Fitting a nanobody to a charged surface of MraZ

This site on the transcriptional regulator MraZ, from Eubacteriales, mixes basic and acidic side chains with a few nonpolar ones, spread over strands, loops and a helix. Covering such a surface strips water from charged groups, so a binder must offer them new partners while also fitting the hydrocarbon between them. The structures and binding outcomes described here all come from computation, not from measurement.

Target sequence: MLIGQYKHNVDLKGRLIMPQKFRDDLGETYIVTRGLDSCLFVYPMKEWEVLAERIKALPMAKGRELQRFFFANAEEVVTDAQGRMLIPANLRQYAGLKKEAVVIGSLTRVEIWDRQSWENACENLTGSAVEEAMIELGF

Starting nanobody sequence: QVQLQESGGGLVQPGGSLRLSCAASGDVFSILQMGWYRQSPGKQRELVATISDDGITTHVYSVKGRFTISRENAKNAWYLQMNSLKPEDTGVYYCHAQVLYYPSSWGQGTQVTVSS

A model of the two together, with the target as the first chain:
């Protein structure tokens, strides 16, 4: 179970230290792709396969769009022996990654955010909005 | 942009060796990491090994100790030395370049078949 958040910098070549706490759950190789809200989603291979099966089961019109969004931009990546992950150029651009990044655990995936974008997203998430969503979904 | 061409595949007996080569052309100085991937019939393409522009190598567990990725800077060439080959190593092997300013590039692949 992936949890927590870590602040790391992206270097000039697009490399980021993957938090050590996430490395065992991610494994040596894993997938990075576009996330929702202009962040990046990072999946362990097992969770990536679960996502793929769910998208394949969708009606063609919706499934096709999700395939283009997530799979056309996905890359298999590694954490190197120095703990670094190279974020592909197009994905750095999509997420608006500058220097400061936030790496979070989100249950079944890791997410990589530009620090300012993460702070803005956190400001918009309120306890009242969360409570309303939980009631709607039966919690 | 970067163009990649693999070579060195072939048919080999279990326990044998092959050396794959990946030749790069175009904007080769922008390459930050080269990887070798393989795809067995009916399976997804999987990473085998990487080497960064500063020489850091990573090998996945299933090939560690048997395969070695290396680079020859003078020729803009990368290699995968494959020793102690097993039937499960059979597949199409691709080189893959991650670059500084562009989407990544793939080669066309070279077939490796390990069978008696």

Residues are numbered sequentially along each chain, not by an antibody convention. In the starting model, the binder's CDR2 loop faces target Lys13, Arg15 and Arg84, CDR1 lies against Lys13 and Leu86, and CDR3 reaches from Glu75 to Arg92. The binder's framework meets target Glu28, Thr29, Glu76 and Val78. Every mutation is in the binder, and each design is built on and compared with the baseline, the best design so far.

1. With Phe29→Ser, Leu32→Val and Ser52→Thr, predicted binding is improved. In CDR1, Val32 keeps the leucine's packing against target Lys13 and Leu86 and its backbone hydrogen bond to Arg15, so a smaller hydrocarbon appears sufficient. Thr52 in CDR2 grazes target Asp80 as well as Arg15 and Arg84, while position 29 has no stable contact in either form. No single mutation can be credited, and all three enter the baseline.

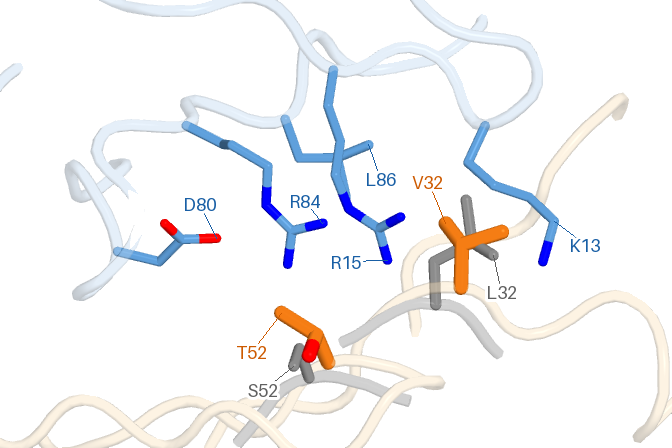
Leu32→Val and Ser52→Thr near target Lys13, Arg15, Asp80, Arg84 and Leu86, with old side chains gray, new ones orange and target residues blue. Throughout, dashed lines are the polar contacts of just the one model drawn; some don't hold up in repeat predictions, and the text doesn't count them.

2. Gln98→Arg and Val99→Ile, both in CDR3, leave predicted binding essentially unchanged. Arg98 still rests on target Leu86 and adds a salt bridge to Glu75 and a hydrogen bond to the Glu76 backbone. Ile99 only skims the target, and binder Val60 loses its packing on target Glu28. The new pairing may merely repay the cost of desolvating the charges. The baseline stands.

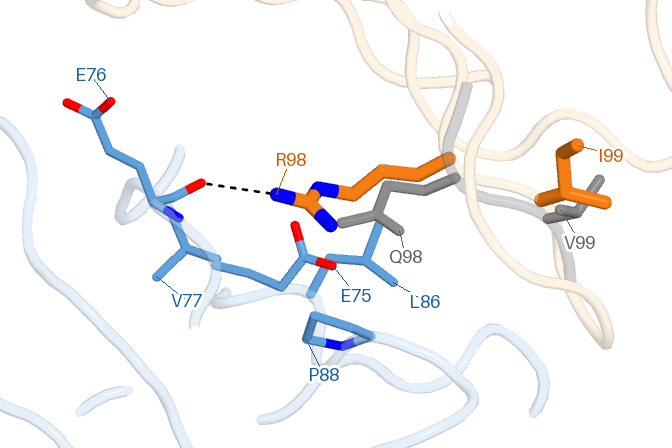
Gln98→Arg and Val99→Ile near target Glu75, Glu76 and Leu86.

3. Leu100→Tyr with Tyr101→Ile gives lower predicted affinity. Like leucine, Tyr100 packs on target Lys13 and hydrogen bonds through its backbone to Arg92, and it adds packing on Leu12 and Arg92. Position 101 remains marginal, but binder Leu47 loses its packing on target Glu76. The ring may nudge the whole binder out of position. Neither mutation is kept.

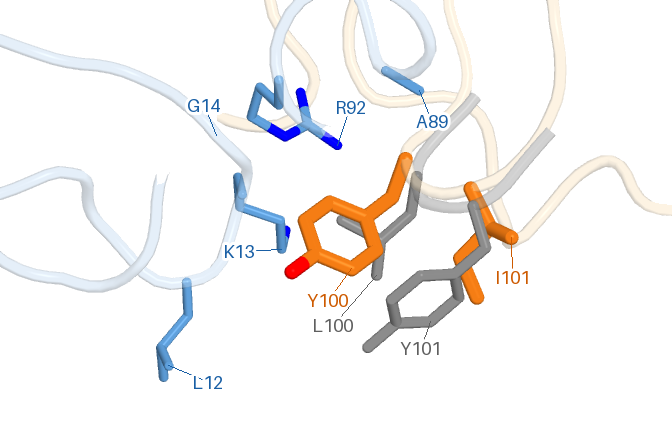
Leu100→Tyr and Tyr101→Ile near target Leu12, Lys13, Ala89 and Arg92.

4. Predicted affinity is higher with Thr57→Ile and Gln98→Asn. The shorter amide at 98 keeps its contact with target Leu86 and gains a hydrogen bond to Glu75, plausibly satisfying the carboxylate without burying another charge. Position 57 in CDR2 makes no lasting contact before or after, though an indirect contribution is possible. Both mutations join the baseline.

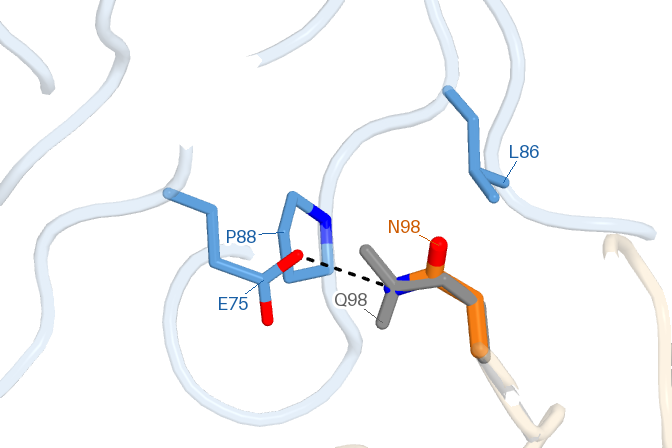
Gln98→Asn near target Glu75, Leu86 and Pro88.

5. When Val99→Ile is paired with Leu100→Phe, predicted binding is reduced. Ile99 stays peripheral, while Phe100 makes the same extra contacts with target Leu12 and Arg92 that tyrosine does. The contacts alone do not explain the decline. Since Val99→Ile also occurs in the neutral design 2, suspicion falls on an aromatic ring at 100. The baseline is retained.

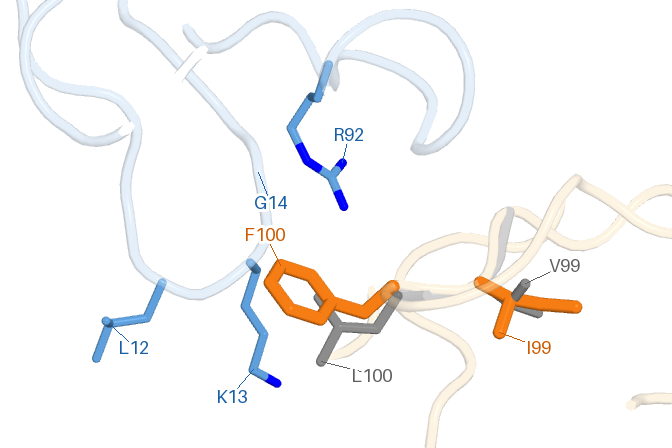
Leu100→Phe and Val99→Ile near target Leu12, Lys13 and Arg92.

6. Val32→Thr, Asp53→Asn and Ser104→Thr together give much lower predicted affinity, and no reliable complex can be modelled. In the baseline, Val32 packs on target Lys13 and Leu86, Asp53 forms salt bridges with Lys13 and Arg15, and Ser104 hydrogen bonds to Glu75. Asparagine preserves the shape of aspartate but not its charge, a likely liability between two cations. With three contacts altered at once, the cause is uncertain, and the design is dropped.

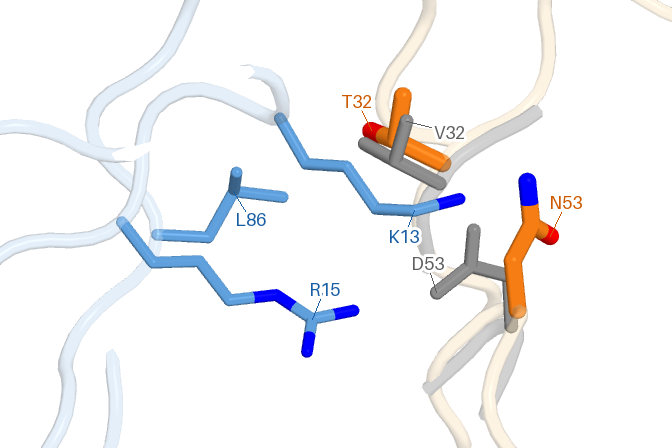
Val32→Thr and Asp53→Asn near target Lys13, Arg15 and Leu86.

7. With Asp53→Glu and Asn98→Arg, predicted binding is sharply reduced. Glu53 pairs with target Arg15 but no longer with Lys13, and Arg98 replaces the hydrogen bond to Glu75 with a salt bridge. Binder Asp54 gains a salt bridge to target Arg15, while binder Val32 loses its backbone bond to that arginine. The longer acid may disturb this network, although giving up Asn98 could also contribute. Neither change is adopted.

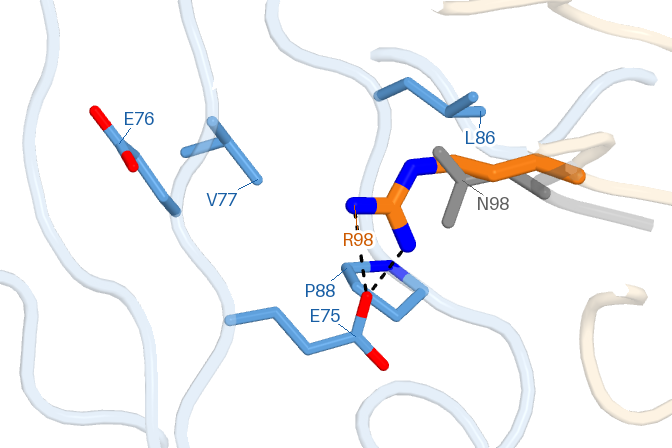
Asn98→Arg near target Glu75, Glu76 and Leu86.

8. Val28→Thr and Val99→Phe lead to higher predicted affinity. Position 28 in CDR1 has no persistent target contact, and Phe99, like valine, only brushes target Ala89 and Arg92. The contacts offer no explanation, though an effect on the shape of the binder's loops is conceivable. Both mutations are carried into the baseline.

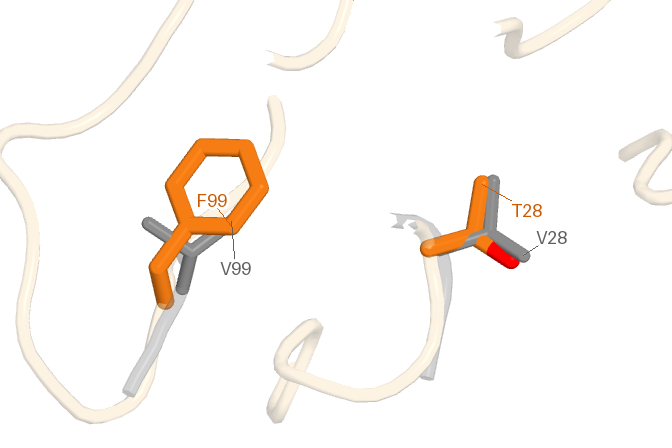
Val99→Phe and Val28→Thr, with no target residue close enough to be drawn.

9. For Asp53→Ala with Leu100→Gln, predicted affinity is far lower, and the model finds no dependable binding orientation. Alanine cannot form the salt bridges to target Lys13 and Arg15, and glutamine puts a polar group where leucine packs on Lys13. That lysine probably loses both its charged partner and a nonpolar neighbor. The baseline remains as it was.

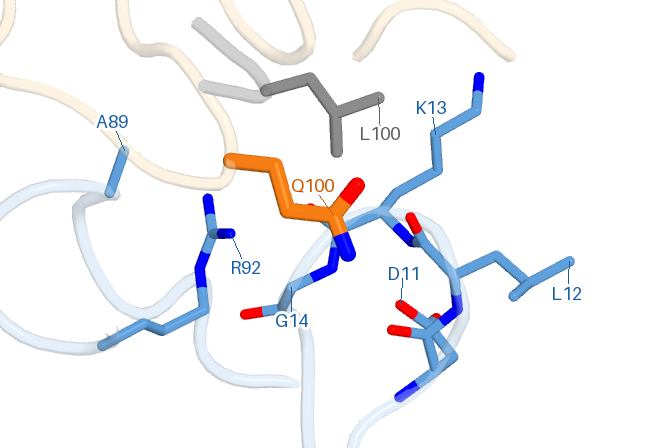
Leu100→Gln, laid onto the baseline pose, near target Leu12, Lys13, Ala89 and Arg92.

10. After Ile56→Val and Tyr102→Arg, predicted binding is reduced. Val56 in CDR2 touches the same target loop as isoleucine, at Asp80, Ala81 and Gln82, but has one carbon fewer to pack with. Position 102 in CDR3 merely grazes target Ala89 in both forms. Looser packing or the added positive charge could be responsible, and the pair is set aside.

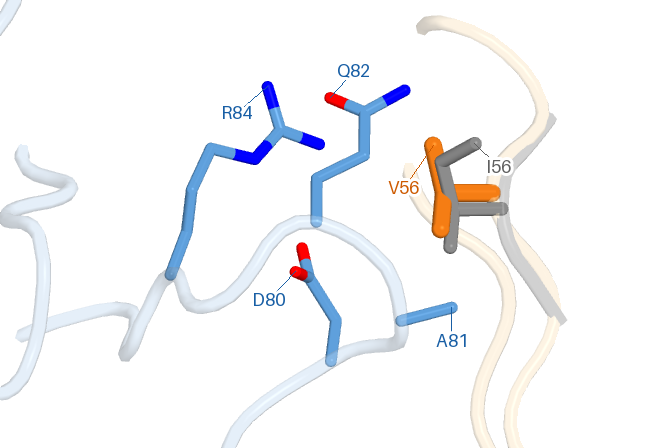
Ile56→Val near target Asp80, Ala81, Gln82 and Arg84.

11. Thr50→Pro and Asp54→Leu give greatly reduced predicted binding, with no credible placement of the binder. Leucine cannot replace the salt bridge from Asp54 to target Arg84. Thr50 has only slight contact with target Val78, but proline removes a backbone NH and may distort the base of CDR2. Either could be damaging, and neither is kept.

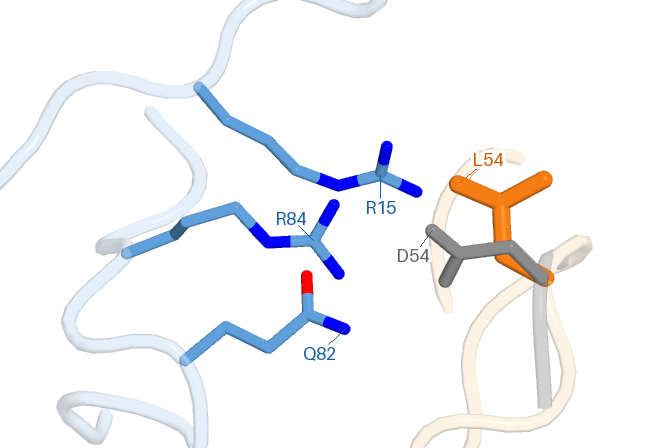
Asp54→Leu, laid onto the baseline pose, near target Arg15, Gln82 and Arg84.

12. Predicted affinity is much lower for Asp54→Arg, His96→Gln and Phe99→Ser, and the complex cannot be modelled with confidence. Arg54 would set a positive charge against target Arg84, turning attraction into repulsion. His96 and Phe99 barely reach the target in the baseline, so charge reversal is the simplest explanation, though changes within CDR3 may matter too. The design is discarded.

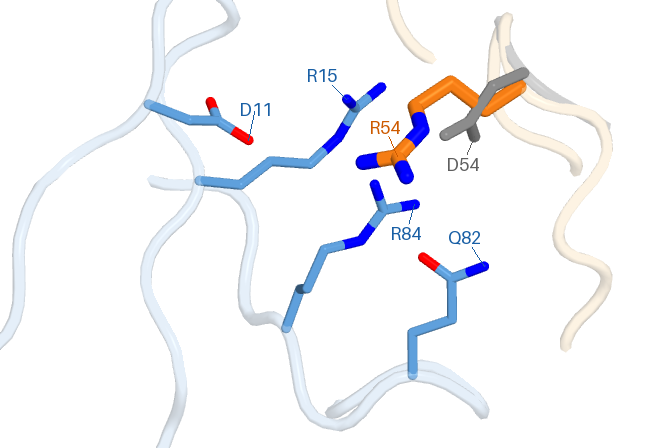
Asp54→Arg, laid onto the baseline pose, near target Arg15, Gln82 and Arg84.

13. Combining Asp53→Phe with Thr58→His makes predicted affinity far lower and leaves the binding geometry unresolved. A bulky, uncharged ring replaces the carboxylate between target Lys13 and Arg15, and histidine may fit poorly where Thr58 packs on target Val78. The baseline holds.

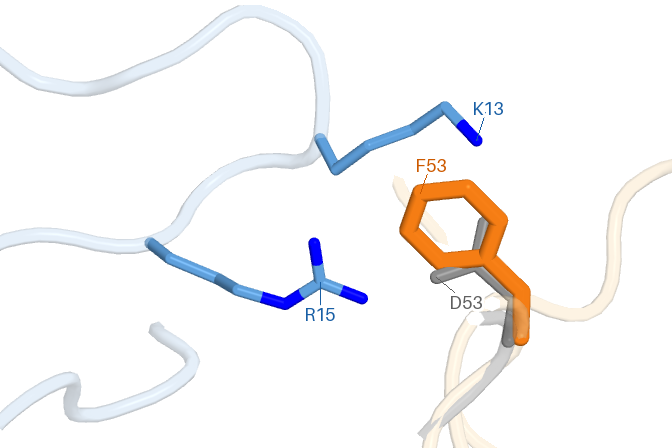
Asp53→Phe, laid onto the baseline pose, near target Lys13 and Arg15.

14. With Asp53→Leu and Tyr102→Phe, predicted binding is severely reduced, and no trustworthy pose emerges. Position 102 loses only a hydroxyl and hardly meets the target in the baseline. The likelier cause is Leu53, which branches like aspartate but offers target Lys13 and Arg15 no countercharge. These mutations are not retained.

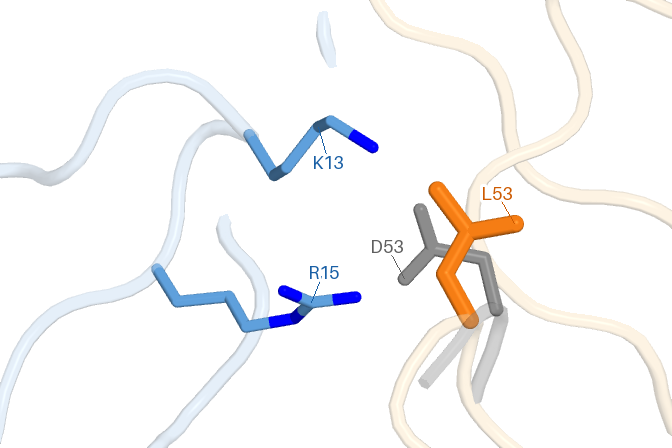
Asp53→Leu, laid onto the baseline pose, near target Lys13 and Arg15.

15. Val32→Thr and Ser104→Asn yield much lower predicted affinity. Asn104 preserves the hydrogen bond to target Glu75, but Thr32 keeps only the Lys13 contact, losing both the packing on Leu86 and the backbone bond to Arg15. Binder Asp54 picks up target Arg15, and binder Leu47 leaves target Thr29. A hydroxyl in place of a methyl seems ill suited to position 32, although position 104 changes in both designs containing Thr32. The baseline is unaltered.

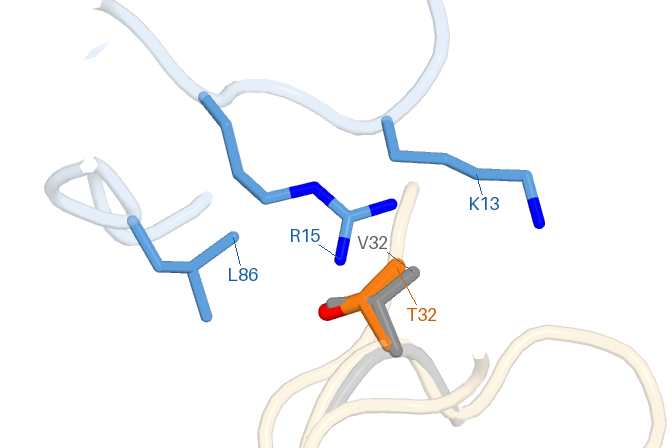
Val32→Thr near target Lys13, Arg15 and Leu86.

Design 8 is the best overall, with a confidently modelled interface and far higher predicted affinity than the start. It carries Val28→Thr, Phe29→Ser, Leu32→Val, Ser52→Thr, Thr57→Ile, Gln98→Asn and Val99→Phe.

Final nanobody sequence: QVQLQESGGGLVQPGGSLRLSCAASGDTSSIVQMGWYRQSPGKQRELVATITDDGIITHVYSVKGRFTISRENAKNAWYLQMNSLKPEDTGVYYCHANFLYYPSSWGQGTQVTVSS

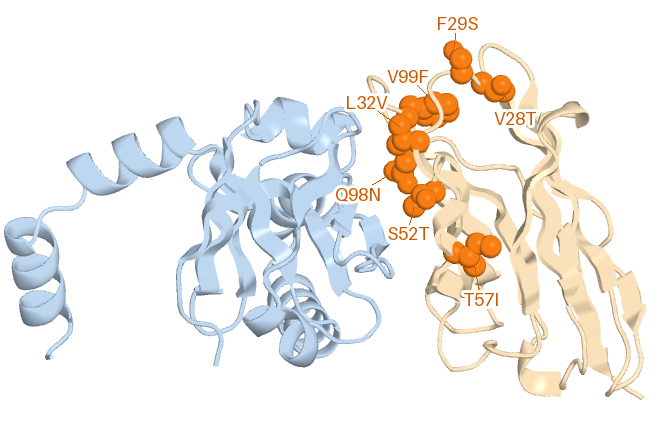
The final complex, with the target pale blue, the binder pale orange and side chains that differ from the start as orange spheres.

Against this target, the predictions favor two aspartates in CDR2: Asp53 for target Lys13 and Arg15, and Asp54 for Arg84. Every design that replaces either fares much worse, even with glutamate at 53, although each also carries other mutations. Around these charges, the models prefer aliphatic side chains: Val32 against target Lys13 and Leu86, Leu100 against Lys13, and Ile56 against the Asp80 to Gln82 loop. Target Glu75 is well served by small, neutral hydrogen bond donors, Asn98 and Ser104. Binder framework residues Tyr37, Leu47, Val60 and Tyr61 complete the interface around target Glu28, Thr29, Glu76 and Val78, but their alternatives are untested.

The predictions argue against removing or reversing the CDR2 charges, placing a polar side chain at 32, or putting a ring or an amide at 100. Arginine at 98 shows no advantage despite its salt bridge, a reminder that extra contacts need not raise predicted affinity.